Target, ribosomal protein HS6-type (S12/L30/L7a) from Hathewaya: MCLIKLSIINPGGIVMFKKDSKKIIGVKQSIKALKNLESLSYVQVYVARDAAEKVIKPLLELAQNNTLDVIYIPTMQELGEICNIDVGAAAALILENNIIDL

Starting design, a 94-residue minibinder: QSLREEARELIREYIIKAYQLSPKEADEVMNSMSPKERKKIEKMMEKLIRKVRKEKGEGAGVTLKDLQKYQEEYELIADELADAVDEWKKRLAQ

Computed backbone of the complex, before any changes:
């Protein structure tokens, strides 16, 4: 997930506002985060394809309402591995806080 | 080993694995919950363990992977534990 060209640099400053680079794990926790984050510009939404529709539907609706792309990972186990945790995950947010100072 | 003790062990294991915490830190999270909140989560876990055993066999060991197959119940437990971890982190910041 190194998308250097997607990083935004504020004009006139070396240091950007940084949100701690975080993974938010879980469907309900992801929903809470999407509702409370100041900016969604660098939020990536991940969902496991084997997550039950009833479980994941509210997150998918919120992502659609905010025009966020959803990245599907084949299984909950694989999504957990991508998140570097030792359990599976049905959904996660990846919060990019790497601002490349050019 | 009682069902309640088994539930506590799985809850502790979840906290360790999902949040990459030490066993001591997981115990601190569990102690940060009110007794009523902790008992609620333990009962939710006990019910889930029983569901796994109904499918897997009454003498079978139950793992977090087994529990995750019951996604709706698993997510409810995960959400409660996420709130507990967040509250524990807030107390550490003070």
């Amino acid at each position: 997930m190194c998308l250097i060209k997607l990083s935004i640099i504020n004009p006139g400053g070396i240091v950007m506002f940084k949100k701690d680079s975080k993974k938010i794990i879980g469907v309900k926790q992801s929903i809470k985060a999407l509702k409370n984050l100041e900016s969604l510009s660098y939020v990536q939404v991940y969902v496991a394809r084997d997550a039950a529709e009833k479980v994941i539907k509210p997150l998918l609706e919120l992502a659609q309402n905010n025009t966020l792309d959803v990245i599907y990972i084949p299984t909950m186990q694989e999504l957990g591995e991508i998140c570097n945790i030792d359990v599976g995950a049905a959904a996660a947010l990846i919060l990019e806080n790497n601002i490349i100072d050019l | 080993q009682s069902l309640r003790e088994e539930a506590r062990e799985l809850i502790r294991e979840y906290i360790i694995k999902a949040y990459q915490l030490s066993p001591k830190e997981a115990d601190e999270v569990m102690n940060s919950m009110s007794p009523k909140e902790r008992k609620k989560i333990e009962k939710m876990m006990e019910k889930l363990i029983r569901k796994v055993r109904k499918e897997k066999g009454e003498g079978a060991g139950v793992t977090l992977k087994d529990l995750q197959k019951y996604q709706e119940e698993y997510e409810l437990i995960a959400d409660e534990l996420a709130d507990a971890v967040d509250e524990w982190k807030k107390r550490l910041a003070q």

The site on the target has a lysine-rich stretch (V27, K28, Q29, K32), a patch running from D50 to V55 with M76 nearby, and a loop from N84 to A90. The binder lays helix 5 across the first two, while helix 1, the loop after it and helix 4 meet the target loop. Every structure and outcome here is computed, and none has been measured. Each round makes one swap in the parent, meaning the best design so far.

## Round 1: Y74V

Y74, in binder helix 5, only grazes target V87. Swapping it for valine is expected to hurt. V74 does rest against V87, but the binder shifts: its K17 and Q20 lose their hydrogen bonds to the target loop's backbone, and its E13 ends up near the like-charged target D86. These costs seem to outweigh K17's new salt bridge to that aspartate.

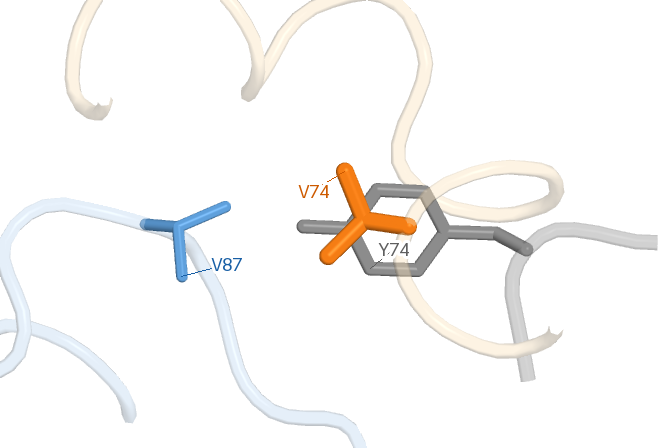
Y74V beside target V87, with the old side chain in gray, the new one in orange and the target in blue. In every panel, a dashed line is a polar contact in that particular model; the text follows the consensus of the predictions, so the two can differ.

## Round 2: Y14F

In helix 1, Y14 leans on target V87, and phenylalanine removes just its hydroxyl. The variant scores far below the parent. F14 keeps no stable contact, and binder E75 and D79 lose their hydrogen bonds to target V27 and Q29, although the binder's own D86 gains a salt bridge to target K32. The hydroxyl may help position helix 5 indirectly.

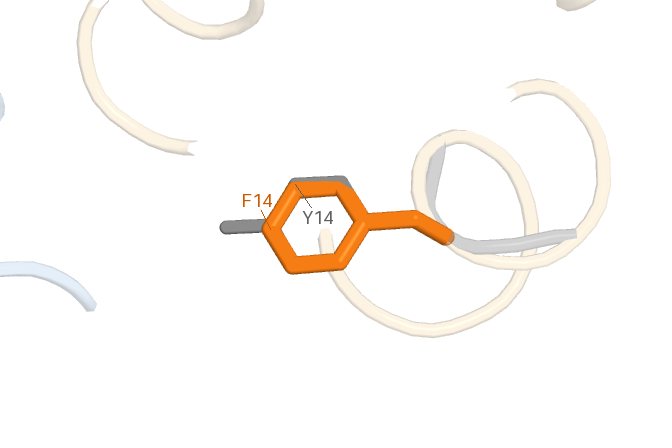
Y14F, with the old binder overlaid on the new pose and no target residue near enough to draw.

## Round 3: Y74S

Serine now replaces Y74, the tyrosine at the fringe of target V87. This is expected to be a weaker binder. S74 has no lasting contact, and binder Q68 comes off target M76. Since valine also falls short, the large ring may support the binder's own packing.

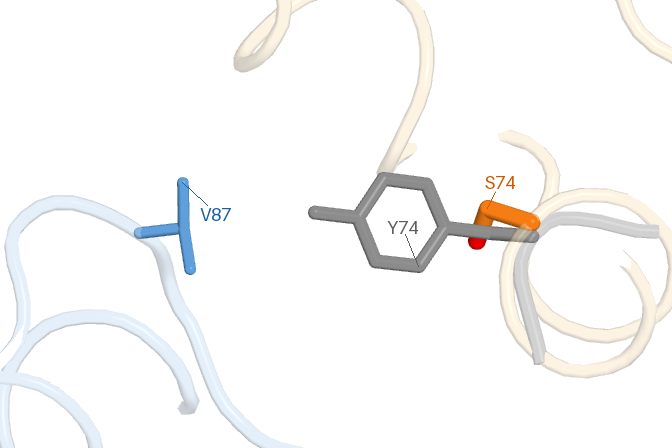
Y74S, shown with target V87.

## Round 4: E75S

E75, in helix 5, lies against target V27 and hydrogen-bonds to its backbone. A serine here is expected to hurt badly. S75 only brushes target V55, and binder Q68 loses its hold on target M76 and G88. Serine is probably too short to reach the backbone that glutamate engages.

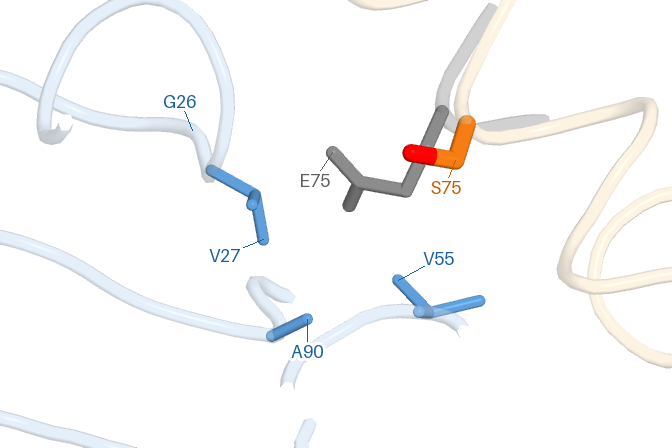
E75S among target G26, V27, V55 and A90.

## Round 5: L76W

This swap puts tryptophan at L76, a helix 5 residue in slight contact with target K28. It scores below the parent. The larger ring gets no better grip on K28, and binder E75 stops packing against target V27, so the bulk appears to disturb a neighbor for no return.

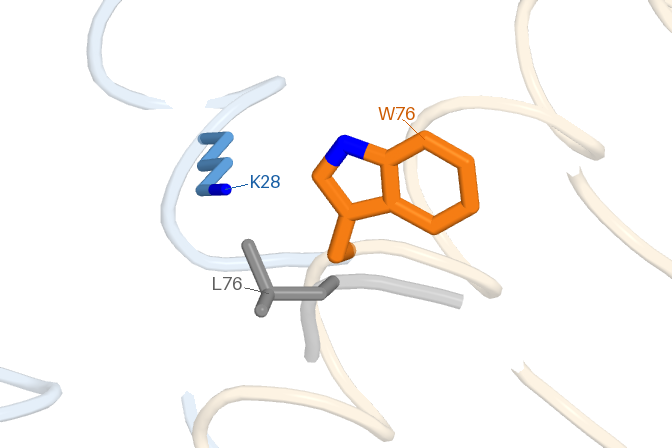
L76W next to target K28.

## Round 6: K17V

K17, in helix 1, lies along target D86 and V87 and shares a backbone-to-backbone hydrogen bond with that aspartate. With valine, the design is expected to be a much weaker binder. It cannot be placed reliably on the target, so there are no new contacts to read. A short, beta-branched side chain may suit neither the helix nor the fit against the loop.

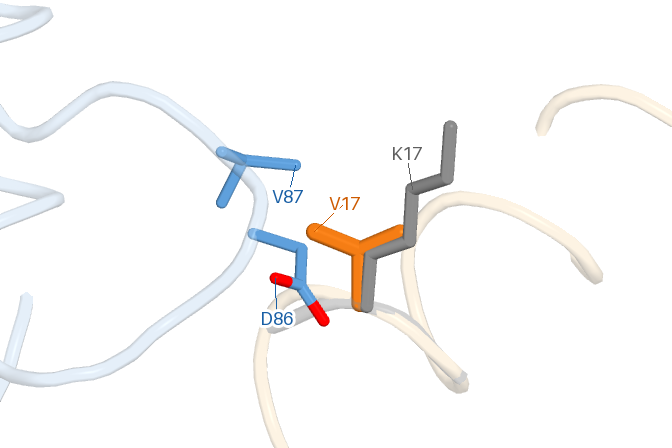
K17V overlaid on the parent's pose, with target D86 and V87.

## Round 7: Y14G

Glycine strips away the whole Y14 side chain that sits against target V87. The result ranks below the parent. That contact goes, as do binder Q68's packing with target M76 and binder D79's hydrogen bond to target Q29. Both Y14 swaps loosen other parts of the interface, suggesting a supporting role, but the contacts don't explain why glycine costs less than phenylalanine.

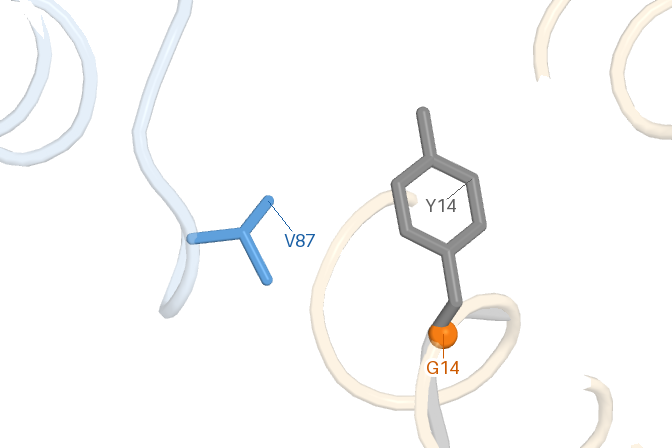
Y14G, shown with target V87.

## Round 8: I77V

I77 is in helix 5 but has no regular contact with the target. Trimming it to valine leaves predicted binding about the same, and the parent is kept. V77 stays off the target too, so the missing carbon presumably matters little.

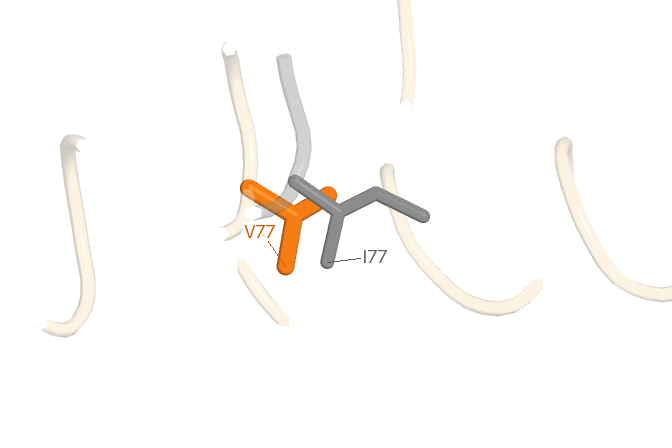
I77V, with no target residue close enough to show.

## Round 9: E72Q

E72, in helix 5, forms a salt bridge with target K54 and packs against both K54 and V55. Glutamine, similar in size but neutral, is expected to hurt. Q72 keeps V55 and lets go of K54, which points to the charge as what holds that lysine.

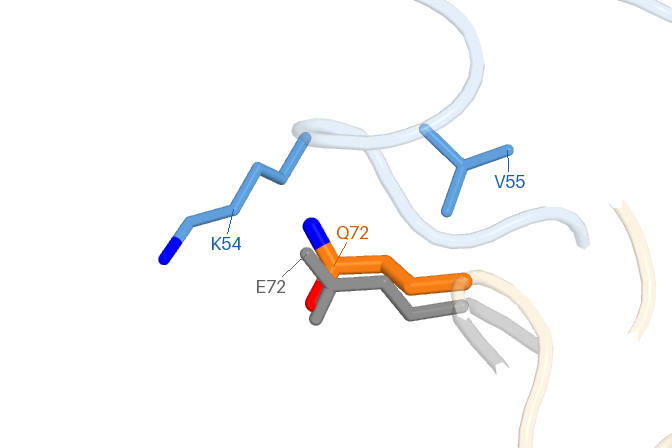
E72Q facing target K54 and V55.

## Round 10: K17R

Arginine preserves the positive charge where K17 meets target D86 and V87. The variant scores below the parent. R17 makes the same backbone hydrogen bond and packs against the same residues, so the contacts leave the drop unexplained.

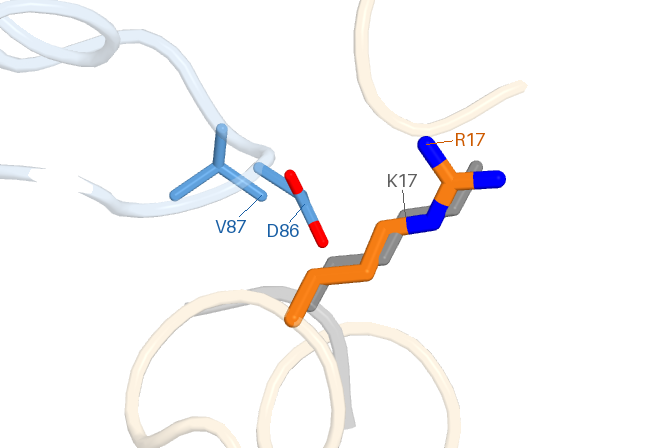
K17R alongside target D86 and V87.

## Round 11: L64R

L64, in helix 4, makes only glancing contact with target V87. Putting arginine there is expected to hurt a great deal, and no dependable bound arrangement emerges. The leucine may help pack the binder just behind the interface, where a long, charged side chain would be hard to accommodate.

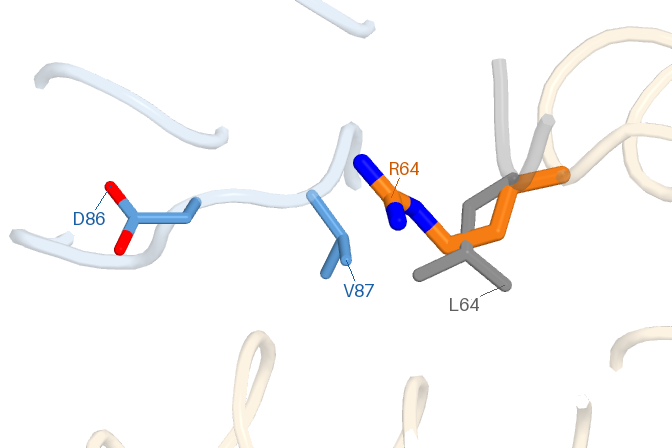
L64R near target D86 and V87.

## Round 12: E72K

Here the swap reverses the charge of E72, the partner of target K54 and V55. The design falls far below the parent. K72 has no salt bridge and merely skims V55. Repulsion from target K54 would explain why a positive residue does worse than neutral glutamine.

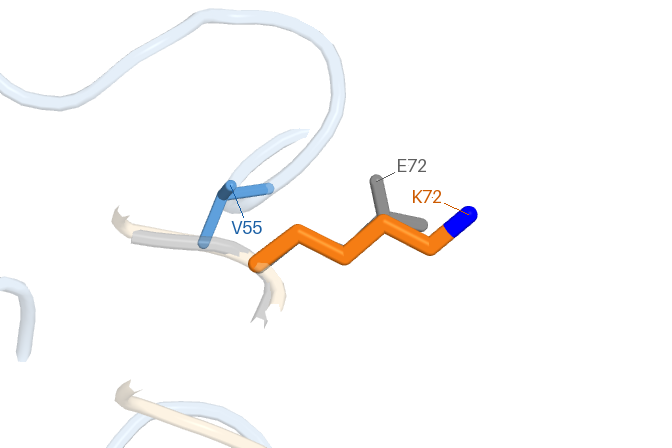
E72K with target V55, the old binder overlaid on the new pose.

## Round 13: D83N

Further along helix 5, D83 hydrogen-bonds to target Q29 and forms a salt bridge with target K32. The asparagine version is expected to be a stronger binder, and it becomes the parent. N83 keeps the Q29 bond and gives up the salt bridge. Binder D79 already pairs with K32 from one turn away, so neutralizing position 83 may ease repulsion between the two acids.

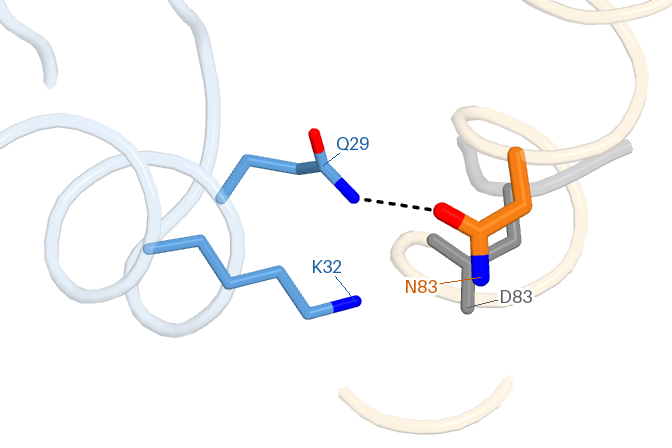
D83N with target Q29 and K32.

## Round 14: Q20D

From the loop after helix 1, Q20 hydrogen-bonds to the backbone of target N84. Aspartate in its place scores below the new parent. D20 loses the bond and has only a faint contact with target K19. The glutamine probably donates to a backbone carbonyl, which a shorter, negatively charged side chain cannot do.

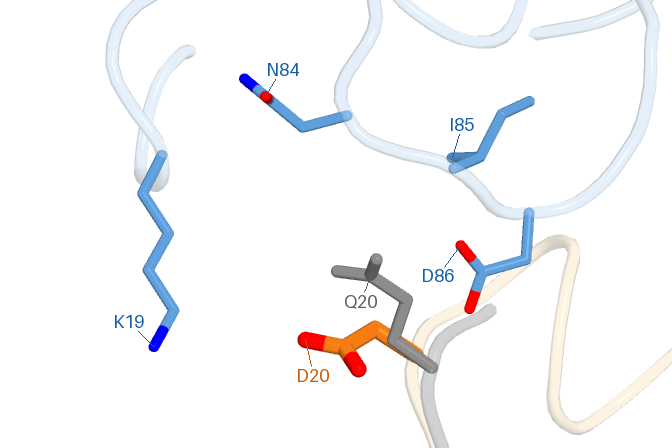
Q20D with target K19, N84, I85 and D86.

## Round 15: K17R

Arginine again replaces K17 against target D86 and V87, this time in the parent carrying N83. It is expected to hurt severely. The backbone bond and the packing survive once more, so the contacts account for neither the loss nor its greater size in this background.

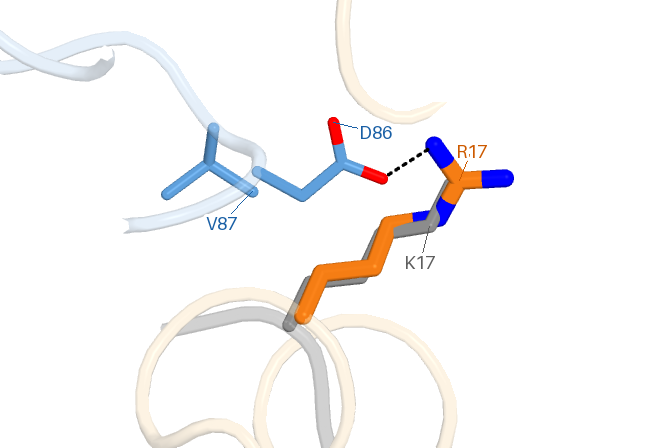
K17R in the N83 parent, beside target D86 and V87.

## Round 16: K17N

Asparagine is shorter than K17 and uncharged, at a position that spans target D86 and V87. This design is expected to be a far weaker binder. N17 holds on to the aspartate but loses V87, and binder Q68 slips from target M76. Taken with valine and arginine, this suggests a need for lysine's long, slender shape, since charge alone is not enough.

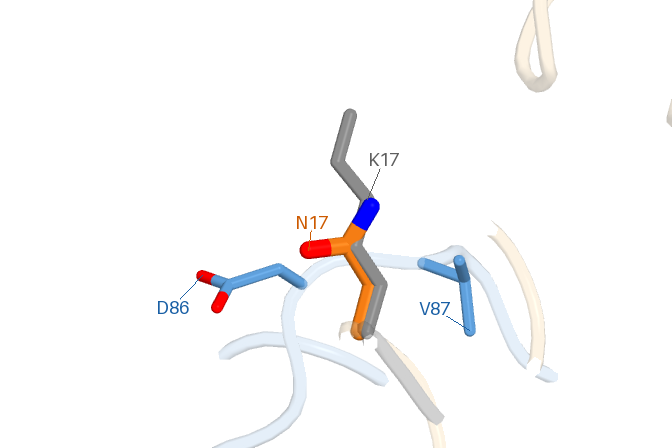
K17N next to target D86 and V87.

## Round 17: A82G

A82, in helix 5, rests against target Q29. Removing its methyl group is expected to help, and G82 joins N83 in the parent. Glycine hardly meets Q29, but binder D79 gains a backbone hydrogen bond with that residue. Glycine usually destabilizes a helix, yet here the freed space may let helix 5 settle closer to the target.

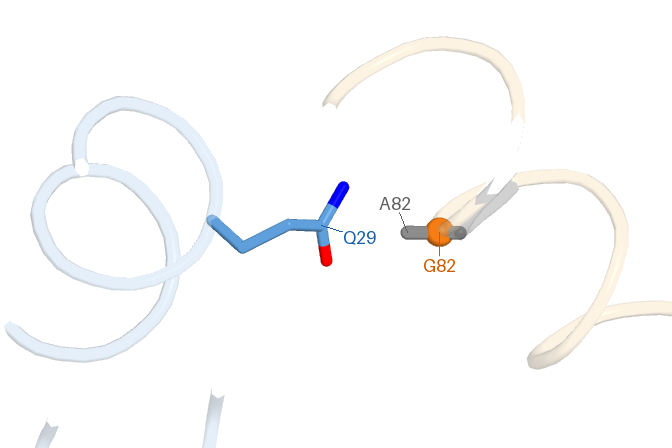
A82G beside target Q29.

## Round 18: E72D

Aspartate keeps the charge of E72, which engages target K54 and V55, but is one carbon shorter. It scores below the parent. D72 makes no salt bridge and only just reaches V55. Across the swaps at this position, both negative charge and length appear to matter.

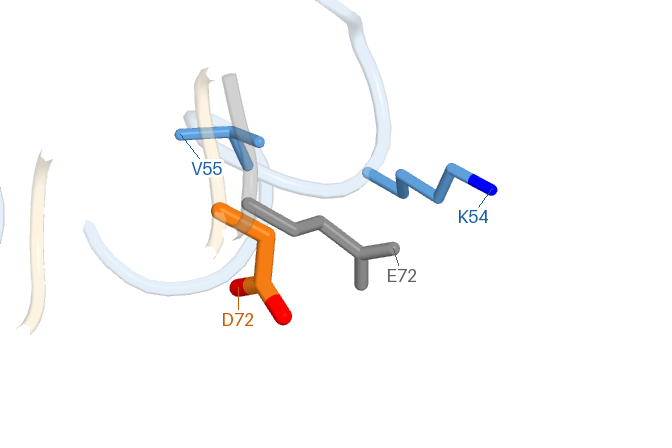
E72D with target K54 and V55.

## Round 19: Q71I

Q71, in helix 5, hydrogen-bonds to the backbone of target D50 and A52 while nestling against target A51, A52 and M76. Isoleucine is expected to hurt greatly. I71 packs against target V55, M76 and A90, and binder Y14 picks up contact with target V87, but both hydrogen bonds are gone. Nonpolar contact apparently cannot replace an amide that satisfies the target's backbone.

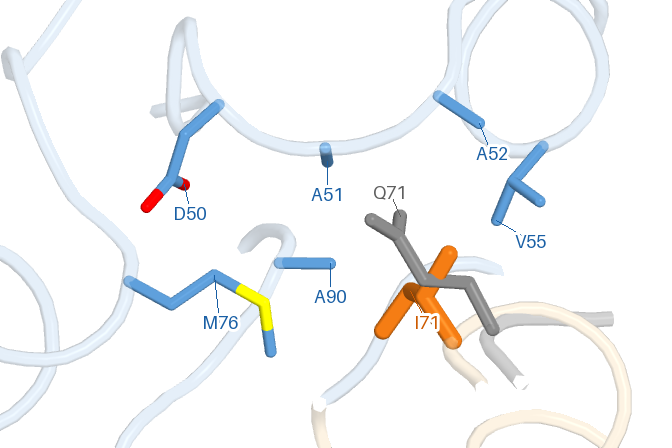
Q71I among target D50, A51, A52, V55, M76 and A90.

The best design carries A82G and D83N, and scores far above the start: QSLREEARELIREYIIKAYQLSPKEADEVMNSMSPKERKKIEKMMEKLIRKVRKEKGEGAGVTLKDLQKYQEEYELIADELGNAVDEWKKRLAQ

Its interface is predicted with confidence, and in it binder N83 hydrogen-bonds to both Q29 and K32 of the target.

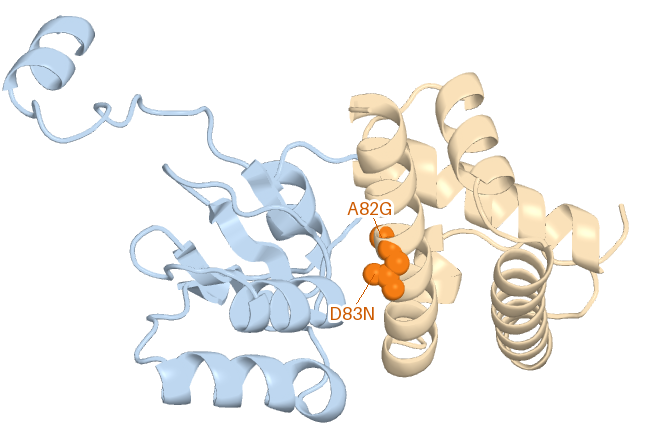
The final complex, with the target in pale blue, the binder in pale orange and the changes A82G and D83N as orange spheres.

For this target, the predictions favor polar side chains long enough to reach its backbone: binder Q71 to target D50 and A52, E75 to target V27, and Q20 to target N84. Binder Q68 does likewise at target G88, though no swap tests it directly. They also favor lysine at 17 against the target loop and glutamate at 72 opposite target K54. Around target Q29 and K32, the preferred arrangement keeps binder D79, with glycine at 82 and a neutral amide at 83.

The changes to avoid, by the same predictions, are shortening the side chains at 20, 72 or 75, neutralizing or reversing the charge at 72, trading the amide at 71 for a hydrophobe, and adding bulk at 76. Binder Y14, L64 and Y74 are also best kept: they touch the target little in the final model, yet every replacement tried is expected to weaken binding.